The target was a DUF5667 domain-containing protein from an Acidobacteriota bacterium, possibly just one domain of it: MKRLLLIPLLCSVSFGAPADKKDSPEQQSAARIEELKQKVARDSEKDLCIDSAELVRELVEEFDFRMSATKLEAAQQALTDIGTYADKARDGAKNTHHKLKQAELTLHKASRRLADIAQSSAVENRAAIMAIVKRIEAADDEVLNQLFKH

The starting binder was a nanobody, numbered here sequentially along its chain: QVQLVESGGGLVQAGGSLRLACIASGRTSNIVIIAWFRQAPGKEREFVAAIKWKTGITYYGESVKGRFTISRDNAKNTVYLQMNRLKPEDTAVYFCAAKVDTPDDDDGGPYFRFWGQGTQVTVSS

Folding the sequences together gives this model.
């Protein structure tokens, strides 16, 4: 019984209406995050790096929003996800030359942005946030390594 | 916003050494990467080496790896290219270039936005 096959088609079509109407910024961001996660899950070697890098950028803003709204469990999940998709971008970079300049720019800005968020955060949260910043930086460095191989 | 000036080029015998300098001025706090490129007559511009401005992580083109060393002196806003065991095929105009952090809507521009005028390196056999 595979009635759930319609759910993937609905996700790939993005719910029929843009999430920009009456939805809150929180709901629009969550929908966009889920869409990007599905895209990354389907990615070939060519697109894994750039799509993971874009997801990292979106998750950094999701993290900031949840921290600002004092939604700490959701913020922690977003922070964990940043690390996961930074690692996917790093691994994906090793298998492609596609859009490496764009991925580098995206990852660099995301690492800078998250580091700024860490500095404005409560002292007890900074180490956890900076640990994820280092994973984005490691991904950026791998993209640079592949970008300059030629 | 960022100005780059190369120096240290010249004529050298094969097997010799030269040290190029790239001096940065202007809004140098925005610099992310300094890179060296070279272009021989009638050829495409070729990546030589790069260094991350703040961390010192380095990258090398395959044709120069093991012979060339890129380094920085942040106090002088200068990046050096030490070129050892030079070959006639290293003959080119050498350019330094900077990748900078830019505000939001400048991401559409070239990856290396600022370039020096170049310095000639000639390696005779």
């Amino acid at each position: 019984m595979k009635r759930l096959l319609l759910i993937p088609l609905l996700c790939s079509v993005s719910f029929g209406a843009p999430a920009d109407k009456k939805d809150s910024p929180e709901q629009q961001s969550a929908a966009r995050i889920e869409e990007l996660k599905q895209k990354v899950a389907r990615d070939s070697e060519k697109d894994l790096c750039i799509d993971s890098a874009e997801l990292v950028r979106e998750l950094v803003e999701e993290f900031d929003f949840r921290m600002s709204a004092t939604k700490l469990e959701a913020a922690q999940q977003a922070l964990t996800d940043i690390g996961t998709y930074a690692d996917k971008a790093r691994d994906g970079a090793k298998n492609t030359h596609h859009k490496l300049k764009q991925a580098e720019l995206t990852l660099h800005k995301a690492s800078r942005r998250l580091a700024d968020i860490a500095q404005s955060s409560a002292v007890e949260n900074r180490a956890a946030i900076m640990a994820i910043v280092k994973r984005i930086e490691a991904a950026d460095d791998e993209v640079l390594n592949q970008l300059f191989k030629h | 916003q960022v100005q780059l000036v190369e120096s240290g080029g010249g004529l050298v015998q094969a097997g010799g050494s030269l040290r190029l300098a790239c001096i940065a001025s202007g809004r140098t706090s925005n610099i992310v990467i300094i890179a060296w490129f070279r272009q021989a007559p009638g050829k495409e511009r070729e990546f030589v080496a790069a260094i991350k401005w703040k961390t010192g992580i380095t990258y090398y083109g395959e044709s120069v790896k093991g012979r060339f060393t890129i380094s920085r002196d942040n106090a002088k806003n200068t990046v050096y290219l030490q070129m050892n065991r030079l070959k006639p095929e290293d003959t080119a105009v050498y350019f330094c270039a900077a990748k900078v952090d830019t505000p939001d809507d400048d991401d559409g521009g070239p990856y290396f936005r600022f370039w020096g005028q170049g310095t000639q390196v000639t390696v005779s056999s």

The site was mostly helical. On the target, Leu144, Leu147 and the loop residue Phe148 offered a hydrophobic patch, accompanied by the acidic Glu104, Asp140 and Asp141 and the basic Lys109 and Arg112. The binder met this surface with all three CDR loops and some framework. Every structure and binding outcome here was computed, not measured.

We began with the starting design as the reference, meaning the best so far. The opening edit was Phe112Asn, at a CDR3 residue that rested against the target's Phe148. With this edit, the binder was predicted to bind far worse. No reliable pose emerged, probably because a small polar amide could not replace an aromatic ring against a hydrophobic partner.

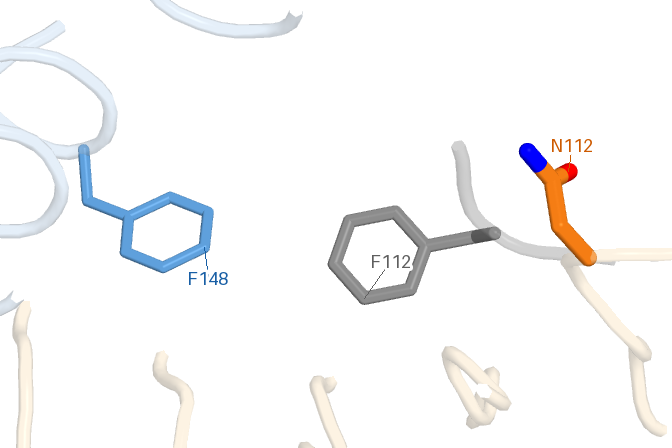
Phe112Asn laid onto the earlier pose near the target's Phe148, with the old side chain gray, the new one orange and target residues blue. Here and below, any dashes link polar atoms that lie close in one sampled model; the description keeps to bonds found in a majority of the models.

The next round tried Phe112Tyr at that same contact with the target's Phe148. After this edit, the predicted affinity was much lower, and the binder's placement was again uncertain. Tyrosine adds only a hydroxyl, so the spot may have tolerated neither extra polarity nor extra length.

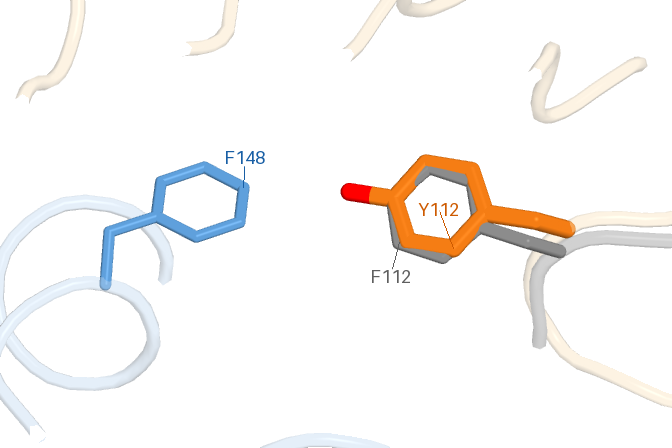
Phe112Tyr near the target's Phe148.

Then came Tyr111Trp in CDR3. The tyrosine lay against the target's Lys101, Glu104, Leu105 and Leu147 and hydrogen-bonded to Glu104. With tryptophan there, binding was expected to be comparable. The larger ring kept the hydrogen bond and reached the target's Leu144 and Phe148, but the binder's Lys52 lost its salt bridge to the target's Asp140. Gain and loss may have cancelled, and the reference stood.

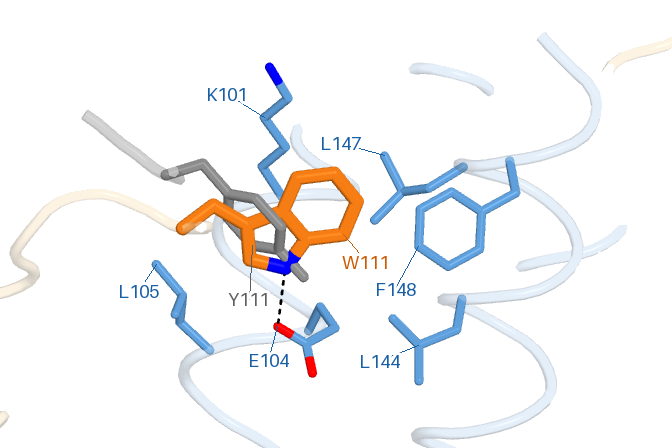
Tyr111Trp among the target's Lys101, Glu104, Leu105, Leu144, Leu147 and Phe148.

Pro110Asn changed a CDR3 residue with no lasting contact with the target. The variant showed essentially unchanged predicted binding. Asparagine made no steady contact either, and the edit was not kept.

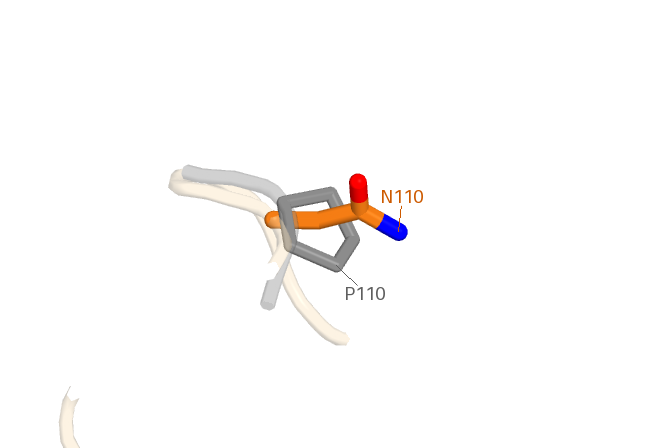
Pro110Asn, with no target residue near enough to draw.

The following round combined Tyr59Asn, Asp101Trp and Tyr111Glu. In CDR2, Tyr59 had covered the target's Leu144, Asn145 and Phe148. In CDR3, Asp101 had a hydrogen bond to the target's His108 and a salt bridge to its Arg112, while Tyr111 bonded to its Glu104. The computed verdict was strongly unfavorable, and no dependable pose remained. Losing aromatic surface, removing a charge pair and bringing like charges together could each have hurt, but their shares could not be separated.

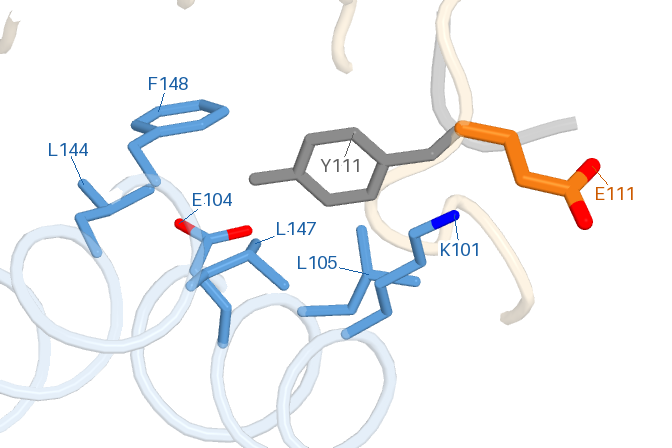
Tyr111Glu laid onto the earlier pose, near the target's Lys101, Glu104, Leu105 and Leu147.

Next came Ala50Met, Tyr59Trp and Lys99Arg together. In CDR2, Ala50 touched the target's Phe148, and Tyr59 covered its Leu144, Asn145 and Phe148. In CDR3, Lys99 formed a salt bridge with the target's Glu104. With these edits, the binder was predicted to bind better, and this became the reference.

Met50 now reached the target's Leu144 as well as Phe148. Trp59 lay across its Asp141, Leu144 and Asn145, and Arg99 kept the salt bridge while also leaning on its Leu105. The larger side chains plausibly filled the interface more fully, though no single edit could claim the gain.

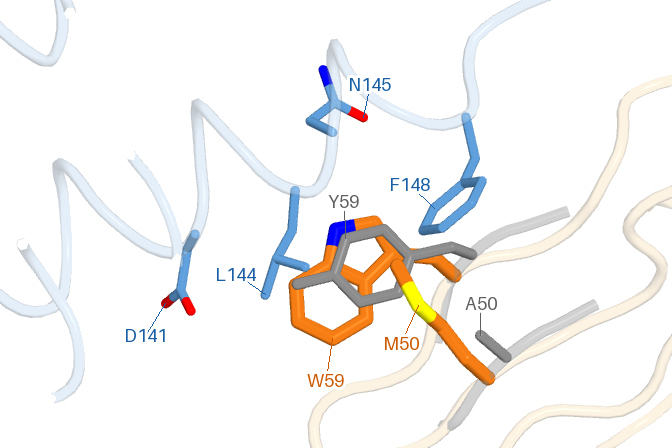
Tyr59Trp and Ala50Met beside the target's Asp141, Leu144, Asn145 and Phe148.

Asp101Leu replaced the CDR3 aspartate that engaged the target's His108 and Arg112. After this edit, the modelled affinity was far lower, with no trustworthy pose. Leucine is similar in size but offers neither a charge nor a side-chain hydrogen bond, which suggested that those polar links mattered.

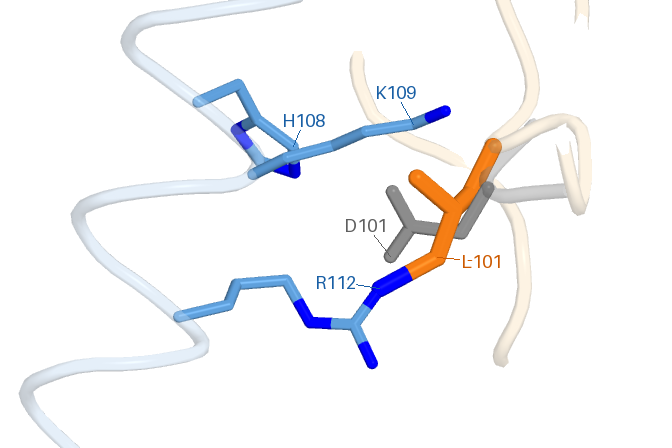
Asp101Leu near the target's His108, Lys109 and Arg112.

Met50Tyr changed the CDR2 residue nestled against the target's Leu144 and Phe148. With tyrosine there, binding was expected to be much poorer, and the binder could not be placed with confidence. Since alanine and methionine had both fitted, a broad, rigid ring was probably too much for the space.

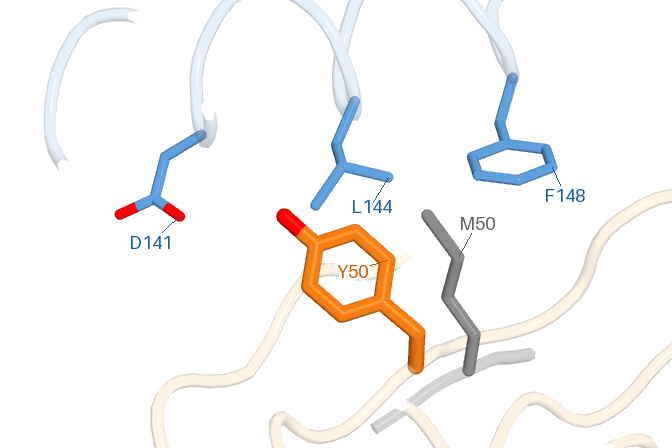
Met50Tyr near the target's Asp141, Leu144 and Phe148.

Another round joined Asp101Glu, Asp104Ile and Tyr111Ser, all in CDR3. Asp101 held the target's His108 and Arg112, the backbone of Asp104 hydrogen-bonded to its Lys109, and Tyr111 spanned its Lys101, Leu105 and Leu147 while bonding to Glu104. The variant showed far poorer predicted binding and no settled pose. Serine gave up a large packing surface, but the longer acid or the isoleucine could also have been responsible.

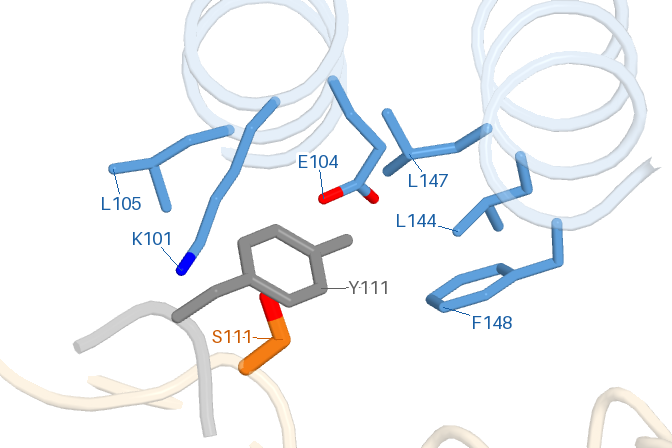
Tyr111Ser near the target's Lys101, Glu104, Leu105 and Leu147.

Tyr111Trp was then tried on the current reference, where the tyrosine still touched the target's Lys101, Leu105 and Leu147 and bonded to Glu104. This time the computed verdict was unfavorable. Tryptophan again reached the target's Leu144 and Phe148, but lost both the hydrogen bond and the Leu105 contact, which it had kept before. The enlarged residues elsewhere in the interface may have left it less room.

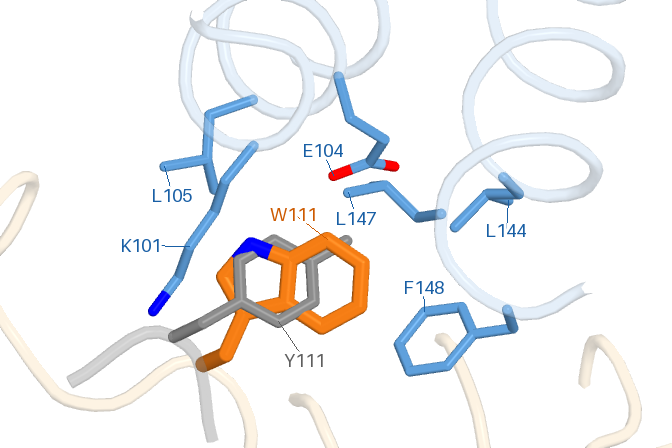
Tyr111Trp among the target's Lys101, Glu104, Leu105, Leu144, Leu147 and Phe148.

Thr102Ile altered a CDR3 residue whose backbone hydrogen-bonded to the target's Lys109. With this edit, the binder was predicted to bind worse. Isoleucine had no persistent contact, although the binder's Tyr111 gained one with the target's Phe148. Because the lost bond came from the backbone, the new side chain probably acted by shifting the loop.

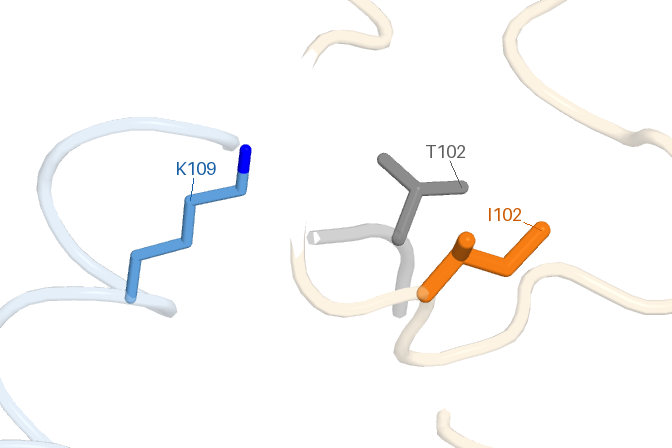
Thr102Ile near the target's Lys109.

Gly108Pro changed a CDR3 glycine that had no regular contact with the target. After this edit, the predicted affinity was higher, and the variant became the reference. Proline made no steady contact either, so contacts did not explain the gain. Replacing the most flexible residue with the most constrained may have held the loop nearer its bound shape.

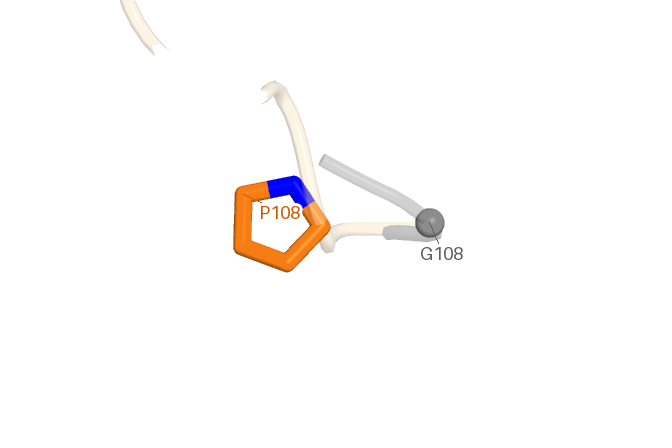
Gly108Pro, with no target residue near enough to draw.

Asp105Glu lengthened a CDR3 acid that had no stable partner on the target. With glutamate there, binding was expected to be about the same. It only grazed the target's Lys109, apparently too lightly to matter, and the reference kept its aspartate.

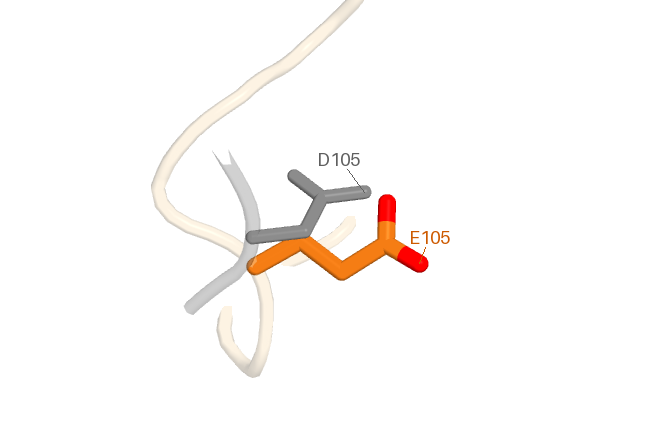
Asp105Glu, with no target residue near enough to draw.

Pro110Asn was then revisited, with the proline still making no lasting contact. The variant now showed better predicted binding and became the reference. Asparagine itself had no steady contact, but the binder's Asp106 gained a salt bridge to the target's Lys109, and the binder's Pro108 settled against the target's Lys101 and Gln102.

Freeing the backbone at position 110 may have let the loop reseat. Since this edit had been neutral earlier, its benefit seemed to depend on the intervening changes, perhaps the nearby Pro108.

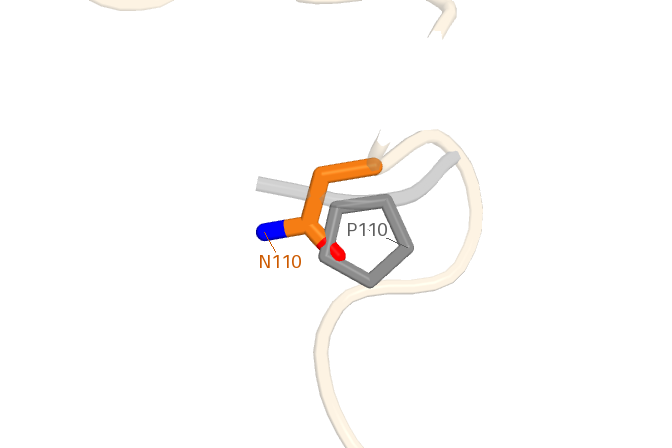
Pro110Asn, with no target residue near enough to draw.

Trp59His changed the CDR2 ring lying over the target's Asp141, Leu144 and Asn145. Here the computed verdict was strongly unfavorable. Histidine still touched the target's Leu144 and Asn145, even hydrogen-bonding to the latter. However, the binder's Phe37 lost the target's Phe148, its Met50 lost the target's Leu144, and its Lys54 came close to the like-charged target Arg112. A larger ring had probably helped seat the neighboring residues.

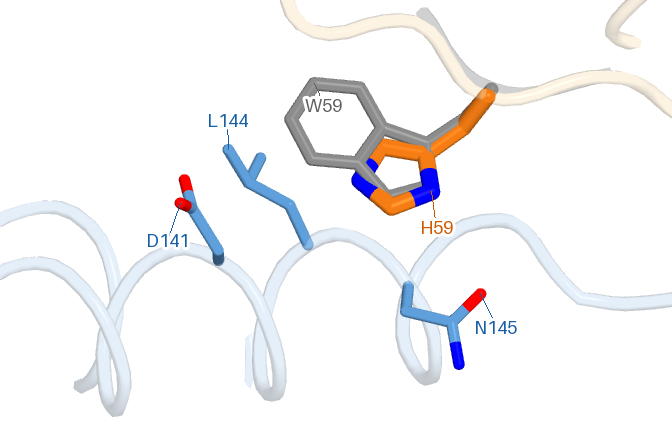
Trp59His beside the target's Asp141, Leu144 and Asn145.

Arg99Pro replaced the CDR3 residue that paired with the target's Glu104 and leaned on its Leu105. With this edit, the binder was predicted to bind far worse, and no convincing pose was found. Proline removed the positive charge that lysine and arginine had both supplied, and may also have distorted the base of the loop.

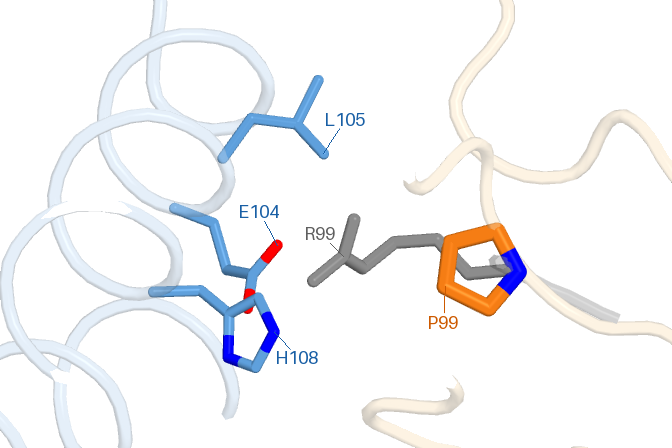
Arg99Pro near the target's Glu104, Leu105 and His108.

Trp59Ala returned to the ring over the target's Asp141, Leu144 and Asn145. After this edit, the modelled affinity was much lower. Alanine merely brushed the target's Phe148, and the binder's Phe37 and Met50 lost the same contacts as with histidine. That repeated loss suggested that a large aromatic here supported the surrounding hydrophobic cluster.

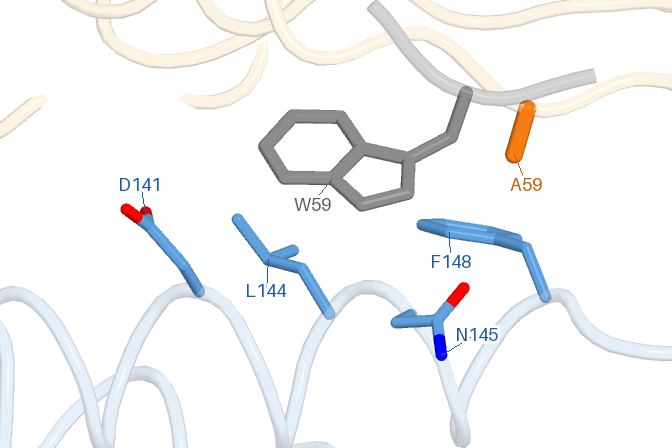
Trp59Ala near the target's Asp141, Leu144, Asn145 and Phe148.

We then came to Val32Ile in CDR1, together with Lys52Tyr and Ile57Val in CDR2. Val32 rested on the target's His108, Lys52 formed salt bridges with its Asp140 and Asp141, and Ile57 just skimmed Asp141. With these edits, binding was expected to be far poorer.

The pose shifted: Ile32 met the target's Leu105, Tyr52 its Glu104 and His108, and Val57 its His108 and Arg112. Despite other new contacts, the binder's Ile33 and Phe37 lost their hold on the hydrophobic patch. Losing the lysine's salt bridges was a plausible cause, but that edit was never tested alone.

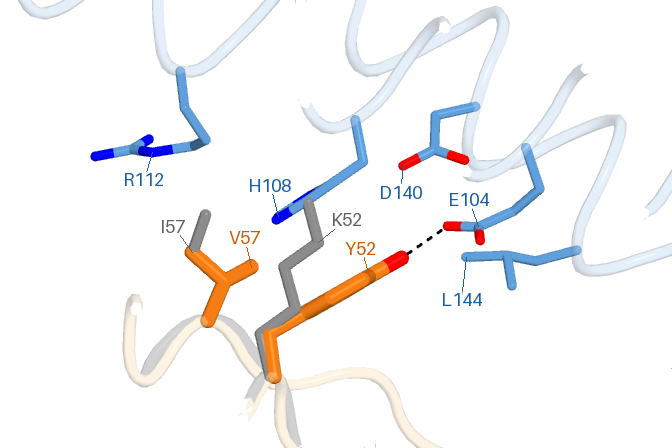
Lys52Tyr and Ile57Val, with the old binder laid onto the new pose, near the target's Glu104, His108, Arg112, Asp140 and Leu144.

The best design overall carried Ala50Met, Tyr59Trp, Lys99Arg, Gly108Pro and Pro110Asn. It had a confidently modelled interface and was predicted to bind far better than the start. Its sequence was: QVQLVESGGGLVQAGGSLRLACIASGRTSNIVIIAWFRQAPGKEREFVAMIKWKTGITWYGESVKGRFTISRDNAKNTVYLQMNRLKPEDTAVYFCAARVDTPDDDDPGNYFRFWGQGTQVTVSS

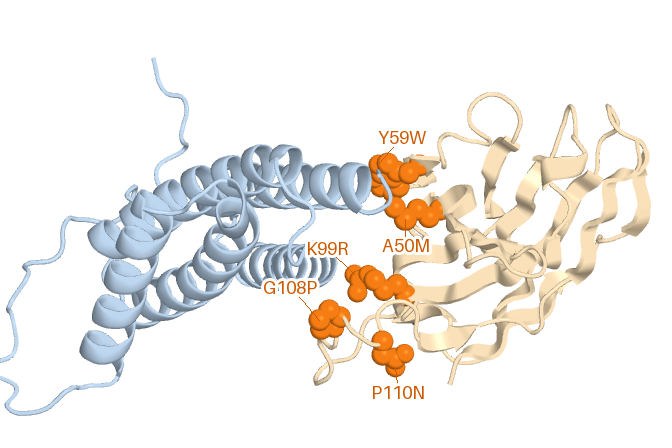
The whole final complex, with the target pale blue, the binder pale orange and the side chains that differ from the start as orange spheres.

So what did this target want? The predictions favored close hydrophobic packing around its Leu144 and Phe148, supplied by the binder's Ile33, Phe37, Phe47, a flexible Met50, a broad Trp59 and Phe112. Tyrosine suited binder position 111, where it combined packing with a hydrogen bond to the target's Glu104.

Around that core, they favored complementary charges: the binder's Lys52 facing the target's Asp140 and Asp141, Arg99 facing Glu104, Asp101 facing His108 and Arg112, and Asp106 facing Lys109. Within CDR3, they favored proline at 108 together with asparagine at 110, probably for loop shape.

They argued against polar groups at binder position 112, a bulky ring at 50, smaller residues at 59, tryptophan at 111 in the fuller interface, isoleucine at 102, and uncharged replacements at 99 or 101.